# Tuning a minibinder against a succinylglutamate desuccinylase/aspartoacylase domain

The target is a bacterial protein containing a succinylglutamate desuccinylase/aspartoacylase catalytic domain.

Target sequence: MALPVRVVHGALPGPTVWLNAAIHGDEVCGVEIITRVLRGLSPEYLAGTVLAVPVVNVHGFIGGDRYLPDRRDLNRSFPGSATGSLAAQIAHLFMTEIVSRSDIGIDLHTASNHRSNLPQIRADLDDPPTRRLAEAFGAPVMVHAPSRAGTLRRAATRRGSTVLVYEAGEALRFDEQAIVVGVGGVRRVLAAVGLTSPVDPPDSPSLVSRSTAWVRAPRSGILHLHVSTGAVVARRQVLGTVDDAFANSLAAIRAPRDGLVIGQTRSPIVNRGDAVLHVATID

Starting minibinder, 90 residues: MRHLRVILERINKRRAKILVYDENGNLIREVEVRSRSEDDVDAFDWLDPLDKVFEEFDREDDGGVGYDLEFAPSISPREARRIMDALSEP

The predicted pose of the binder on its target:
Amino acid sequence: MALPVRVVHGALPGPTVWLNAAIHGDEVCGVEIITRVLRGLSPEYLAGTVLAVPVVNVHGFIGGDRYLPDRRDLNRSFPGSATGSLAAQIAHLFMTEIVSRSDIGIDLHTASNHRSNLPQIRADLDDPPTRRLAEAFGAPVMVHAPSRAGTLRRAATRRGSTVLVYEAGEALRFDEQAIVVGVGGVRRVLAAVGLTSPVDPPDSPSLVSRSTAWVRAPRSGILHLHVSTGAVVARRQVLGTVDDAFANSLAAIRAPRDGLVIGQTRSPIVNRGDAVLHVATID
Amino acid sequence: MRHLRVILERINKRRAKILVYDENGNLIREVEVRSRSEDDVDAFDWLDPLDKVFEEFDREDDGGVGYDLEFAPSISPREARRIMDALSEP
């Protein structure tokens, strides 16, 4: 079994950075981000190495599917194993061939489940090297999030890598804002670690969040949101309604706190308990 | 041991279990899961107990632990999809 890898080895010594996308096979914006970044690299000016893995979950990607064919989540299979499930073997190969050779990683995701994310970094903002790179990336918001067992980020940071997770846009769809922000962010990180020449800083600093809340549908029905990602909301503000098929309002969707909408569902059909908005408290 | 097999099983309306097997097929951990509040159609809060189990094993192994999540027939495909999706959320 082999991972498709593009290696750009620079003429000058420097760090090794990996870029990966499509751990979830339907999260295609990161594939385009990596492609655009690679087109802008020249080995003659590069101080170090870029290891690009545009599609980690090749089997899911071919089918347009988040999960592997056996319904396993690759991002719960890290650090993997040389034997066992397909997921475990792919995770193991990524750890041994990419992470082991790298100092820094950028893991590119979109939202899932018919949701879209405001472009954002998720990282350990209590780690100064990680926070520095998150700031350099310059997404609209960066969210302090502890890593979770079985993820690439947890396994790689345990081995000493600095890792950023970029979340932007939605699955199975190119989102030009998500792509442009991601390309700019990756380029700024490459410059910040000395792989490329300096680039302009982001237009404005990232907003910082240390606490988020999912807003869930209180009833099944037809969802009408009044806000979208990027909206600033106030606690108790009505953000939308859940209606029946006869236009009777069944429930209001209310903000649980003041904050920034960093994720939203794009599905108008919701069941009770479905996540419909993700709200970040801004520091 | 670096990769676990985790099975979710509903016993009845109020009780469910998380079963953890090592790579040799031995049951090495069993956790009971309680029903959610009465207003939930899907009666079980799986996420916090699963997270605790995963972090417990991750702490015990310096190389880290991954896992394969599986669902016994007592877990409907719809409930299984909701659990997988919720665990995949950042």

The target's site consists mostly of loops and is rich in arginine, including Arg72, Arg76, Arg115 and Arg148, with Arg154, Arg158 and Arg159 on a helix. All structures and binding changes here are computed, not measured.

Each variant mutates the template, meaning the best binder so far. Both chains have a Tyr67, so watch which is meant.

## 1. Glu55→Asp + Leu87→Gly

Glu55, in the binder's first helix, forms a salt bridge with target Arg154 and a hydrogen bond to the backbone of target Ala149. Leu87, in its second helix, bonds through its backbone to target Arg76 and Arg148.

The predicted outcome is a loss of affinity, so the template stays. No reliable pose emerges. Aspartate may reach too short, or glycine may loosen the helix.

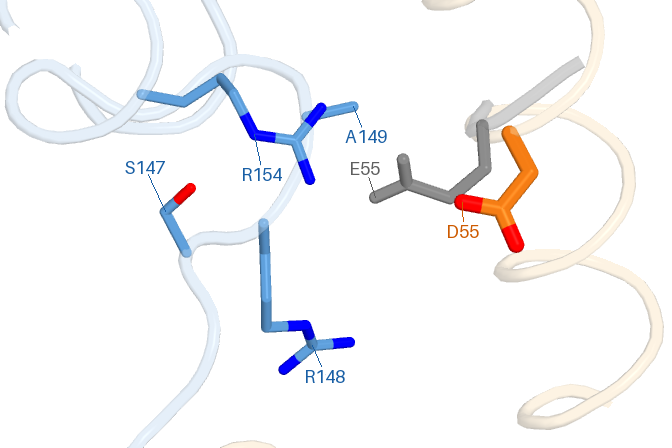
Glu55→Asp laid onto the earlier pose near target Ala149 and Arg154, with the old side chain gray, the new orange and target residues blue. In every panel, a dashed line is a polar contact in that particular model; some don't hold up in repeat predictions, and the text doesn't count them.

## 2. Asp58→Glu

Asp58, in the first helix, rests against target Ala149 and pairs with target Arg154 and Arg158.

For this binder, the mutation is predicted to be roughly neutral, and it is not kept. Glu58 retains only the Arg154 bridge, while binder Glu55 loses its bonds and binder Phe54 settles against Ala149. The longer acid may simply displace its neighbor.

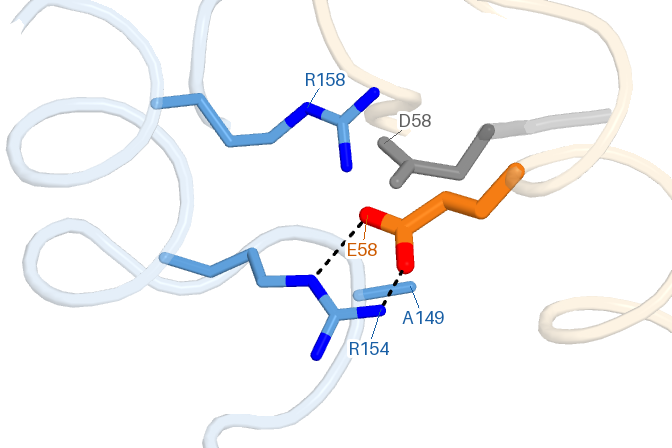
Asp58→Glu with target Ala149, Arg154 and Arg158.

## 3. Met1→Ser + Met84→Arg

Met1, at the binder's start, has no stable contact. Met84, in the second helix, lies against target Tyr67.

The pair greatly strengthens predicted binding and becomes the template. Arg84 keeps that packing, adds a backbone hydrogen bond to the tyrosine, and lies along target Arg71, bonding to its backbone despite their like charges. Ser1 only grazes target Pro79 and Arg159. The new bonds plausibly help, but neither mutation is tested alone.

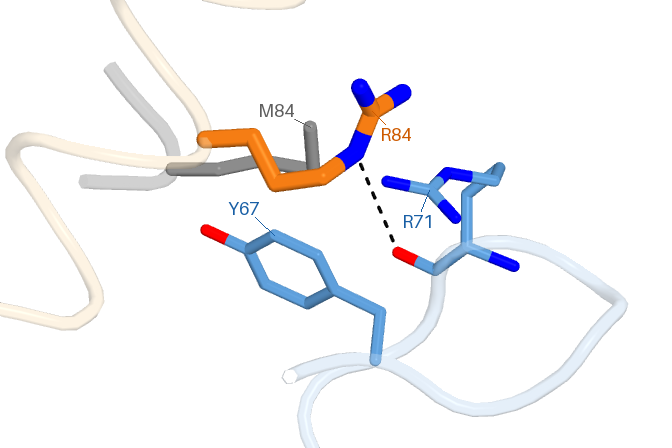
Met84→Arg with target Tyr67 and Arg71.

## 4. Glu55→Gln + Arg84→Ile

Binder Glu55 still holds target Ala149 and Arg154, while Arg84 engages target Tyr67 and Arg71.

This variant is expected to bind far worse and is dropped. Its pose is uncertain, but chemistry suggests two costs: glutamine cannot form a salt bridge, and isoleucine's side chain cannot hydrogen-bond.

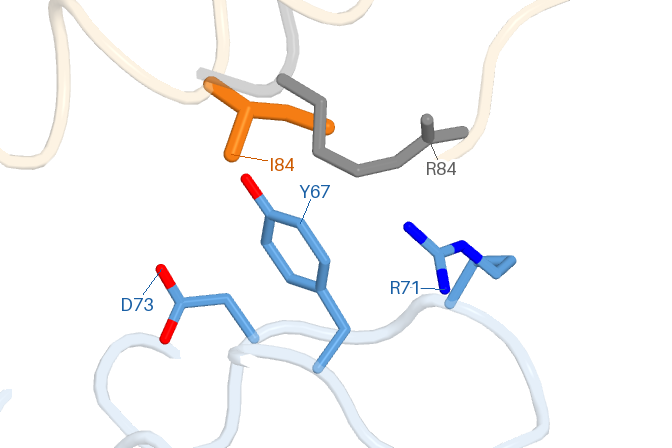
Arg84→Ile with target Tyr67, Arg71 and Asp73.

## 5. His3→Phe + Tyr67→Phe

His3, in the binder's first strand, sits against target Ser77 and Ala88. Binder Tyr67, in the fourth strand, leans on target Arg76 and pairs with it backbone to backbone.

Together these mutations sharply weaken modelled binding, and neither is kept. Phe3 retains histidine's contacts, and Phe67 keeps the backbone pairing but loses the packing. Binder Asp61, Gly63 and Asp68 lose hydrogen bonds. Removing either ring's polar atoms could be responsible.

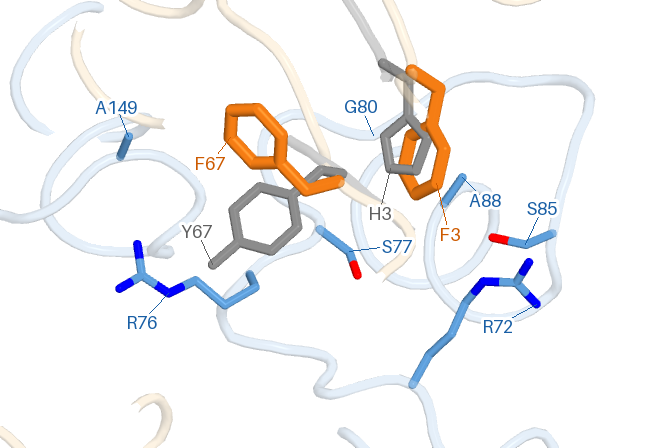
His3→Phe + Tyr67→Phe with target Arg76, Ser77 and Ala88.

## 6. Glu55→Leu + Asp61→Tyr

Glu55 bonds to target Ala149 and Arg154. Asp61, in a binder loop, reaches target Arg158 through its backbone.

The pair renders the binder less sticky in the prediction, and the template stands. Leu55 finds no lasting partner, Tyr61 only brushes Arg158, and binder Asp58 loses its bridge to that arginine. Removing two acids beside a basic helix probably outweighs the contacts gained elsewhere.

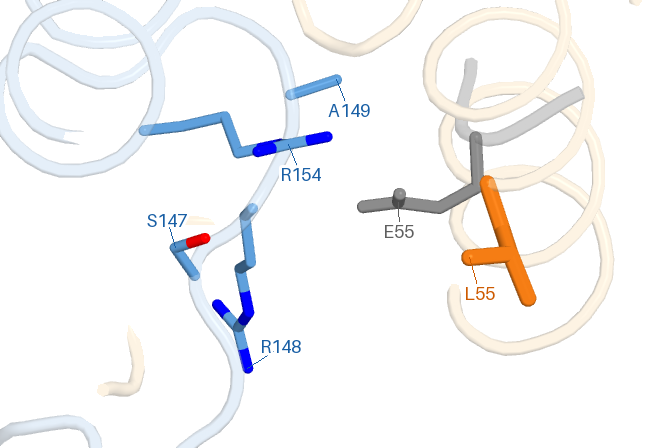
Glu55→Leu with target Arg148, Ala149 and Arg154.

## 7. His3→Leu + Leu87→Gln

His3 contacts target Ser77 and Ala88, and the backbone of Leu87 bonds to target Arg76.

The prediction is a large loss of affinity, and the variant is discarded. With no dependable pose, contacts cannot explain the loss or divide it between the mutations.

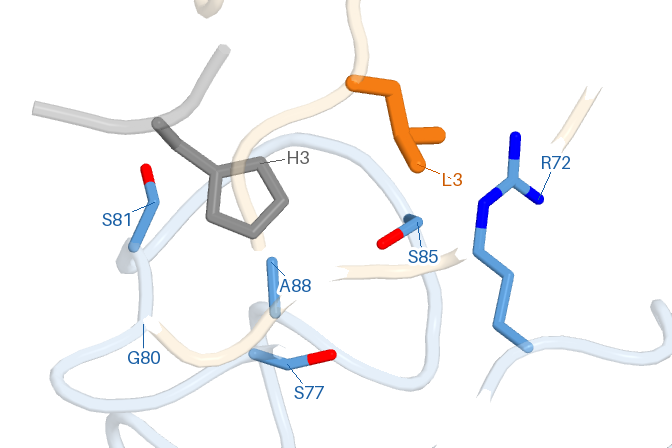
His3→Leu laid onto the earlier pose near target Ser77, Ser81 and Ala88.

## 8. Val65→Tyr + Asp85→Met

Val65, in the fourth strand, pairs its backbone with target Gly150. Asp85, in the second helix, hydrogen-bonds to target Tyr67 through both side chain and backbone, and touches target Asn113.

This combination severely hinders predicted binding and is set aside. Tyr65 loses the backbone pairing, and Met85 keeps only the Asn113 contact. Binder Gly63, Leu87 and Ser88 also lose backbone bonds, suggesting that the bulkier residues disturb a wider polar network.

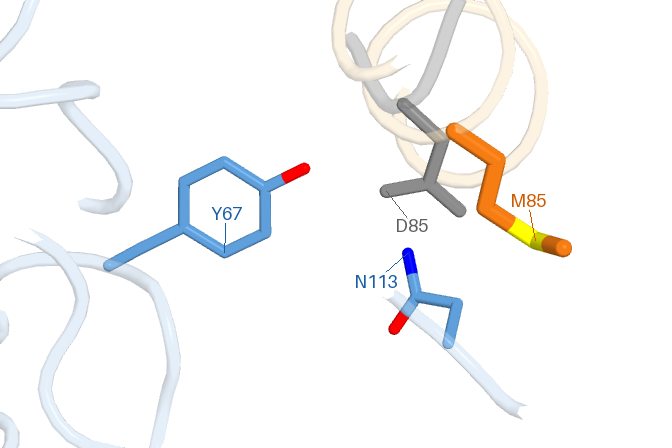
Asp85→Met with target Tyr67 and Asn113.

## 9. His3→Phe

His3, beside target Ser77 and Ala88, now changes alone.

The mutation greatly weakens computed binding and is rejected, so it could by itself account for variant 5. Yet Phe3 keeps both contacts and adds target Gly80 and Ser81. The contacts do not explain the loss, though histidine's smaller, polar ring may suit this serine-rich patch better.

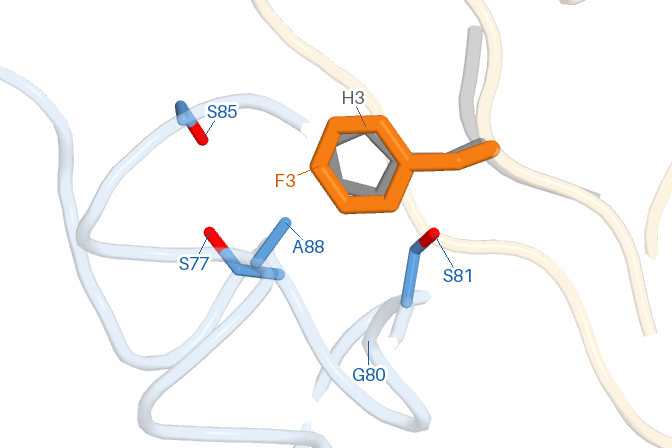
His3→Phe with target Ser77, Gly80, Ser81 and Ala88.

## 10. Gly63→Trp + Val65→Thr

Both binder residues use their backbones: Gly63, in a loop, bonds to target Arg159, and Val65 to target Gly150.

This variant is predicted to bind much worse, so the template is unchanged. Trp63 lies against Arg159, but both hydrogen bonds vanish, as do others from binder Glu55, Asp61 and Arg84. The loop may need glycine's flexibility, although threonine could also contribute.

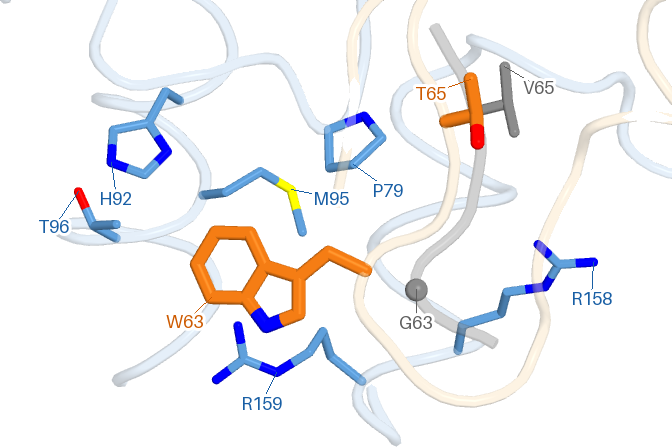
Gly63→Trp + Val65→Thr with target Pro79, Arg158 and Arg159.

## 11. Phe54→Met + Glu89→Asp

Phe54, in the first helix, skims target Ala149. Glu89, in the binder's tail, forms a salt bridge with target Arg115 and backbone bonds to target Arg76 and Arg148.

Together these mutations strengthen modelled binding, and both carry forward. Asp89 keeps the bridge and bonds to target Ser112, though it lacks those backbone bonds here and nears the like-charged target Glu167. Met54 makes only glancing contacts. Binder Arg82 gains a salt bridge with target Asp274, which may underlie the improvement.

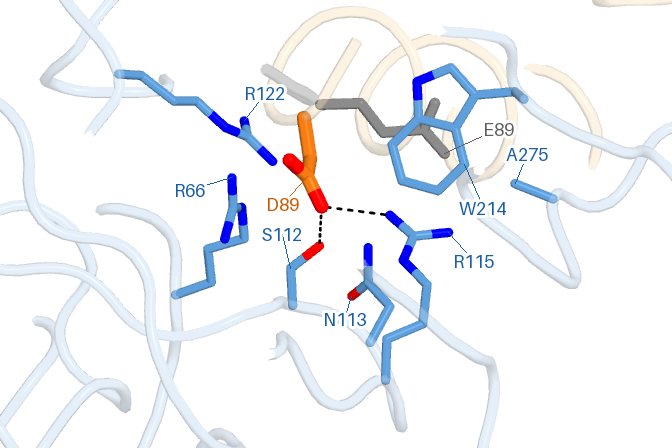
Glu89→Asp with target Ser112, Asn113 and Arg115.

## 12. Asp62→Glu + Leu69→Ile

Asp62, in a binder loop, grazes target Arg158. Leu69, in the fourth strand, has no consistent contact.

The pair leaves predicted stickiness about the same and is not adopted. Glu62 still only grazes Arg158, while Ile69 now rests on target Arg76. An extra contact need not bring a gain.

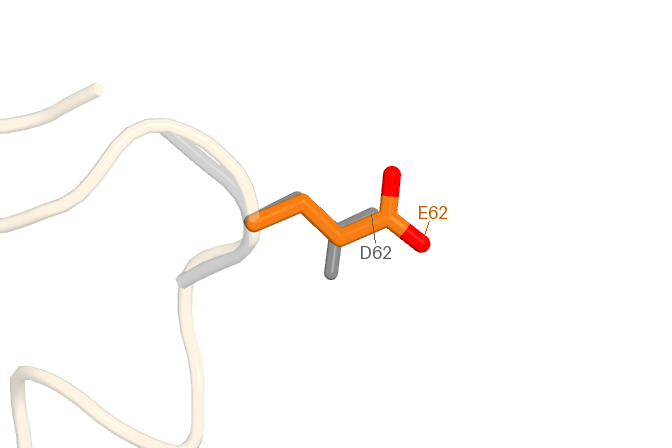
Asp62→Glu, with no target residue near enough to draw.

## 13. Asp85→Met + Asp89→Thr

Asp85 engages target Tyr67 and Asn113, while Asp89 holds target Ser112 and Arg115.

The predicted outcome is a steep fall in affinity, and neither mutation stays. Both new residues lack stable contacts, the pose shifts, and binder Arg82 loses its bridge. The two acids probably help anchor this end of the binder.

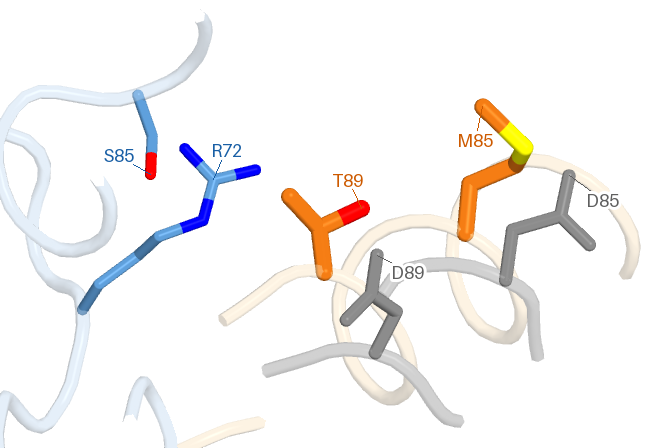
Asp85→Met + Asp89→Thr, with the old binder laid onto the new pose and target Arg72 and Ser85 drawn.

## 14. Phe44→Ile + Arg82→Glu

Phe44, in the first helix, lies against target Gly273. Arg82, in the second, pairs with target Asp274 and bonds to the backbone of target Arg272.

For this binder, the pair strongly hinders predicted binding and is dropped. Ile44 loses contact, and Glu82 bridges to target Arg115 but sits near Asp274. The binder shifts, and its His3 loses its packing. Repulsion between acids and loss of the aromatic ring are both plausible causes.

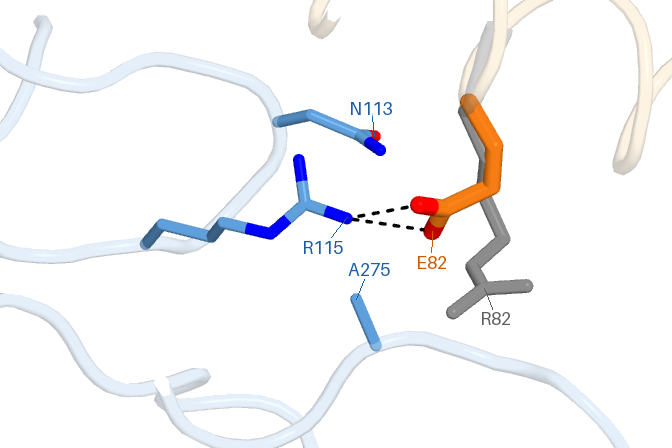
Arg82→Glu, with the old binder laid onto the new pose near target Asn113, Arg115 and Ala275.

## 15. Asp62→Glu

Asp62, lightly touching target Arg158, now changes alone.

The mutation strengthens predicted binding and enters the template. Glu62 forms a backbone hydrogen bond to Arg158, although binder Asp85 loses its packing against target Asn113. The longer acid may let the loop settle closer, a benefit that Leu69→Ile apparently cancels in variant 12.

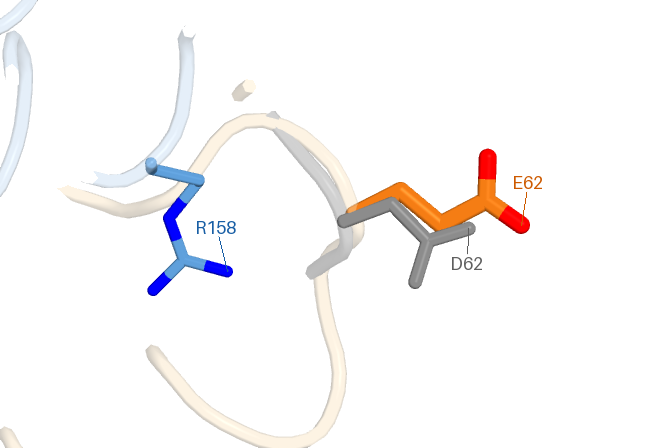
Asp62→Glu with target Arg158.

## What this target wants

The best design is variant 15, carrying Met1→Ser + Phe54→Met + Asp62→Glu + Met84→Arg + Glu89→Asp. It is predicted to bind far better than the start, with a confidently modelled interface.

Final sequence: SRHLRVILERINKRRAKILVYDENGNLIREVEVRSRSEDDVDAFDWLDPLDKVMEEFDREDEGGVGYDLEFAPSISPREARRIRDALSDP

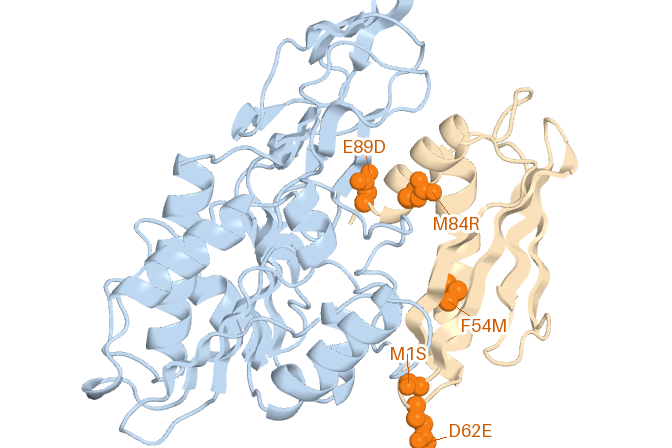
The final complex, with the target pale blue, the binder pale orange and the mutated side chains as orange spheres.

The predictions favor binder acids facing the target's arginines: Glu55 and Asp58 at Arg154, Asp68 and Glu70 at Arg72, Asp51 at Arg148, and Asp89 at Arg115. Length matters locally, since glutamate helps at binder position 62 but not at 58. Arginine also has a place, at binder position 82 opposite target Asp274 and at 84 along target Arg71.

They also favor keeping the binder's His3, a hydrogen-bonding acid at 85, and the backbone bonds of positions 61–63, 65–67 and 87–88. They disfavor phenylalanine at 3 and, on evidence from paired mutations only, removing the acids at 55, 85 or 89, reversing the charge at 82, adding bulk at 63 or 65, and putting glycine or glutamine at 87.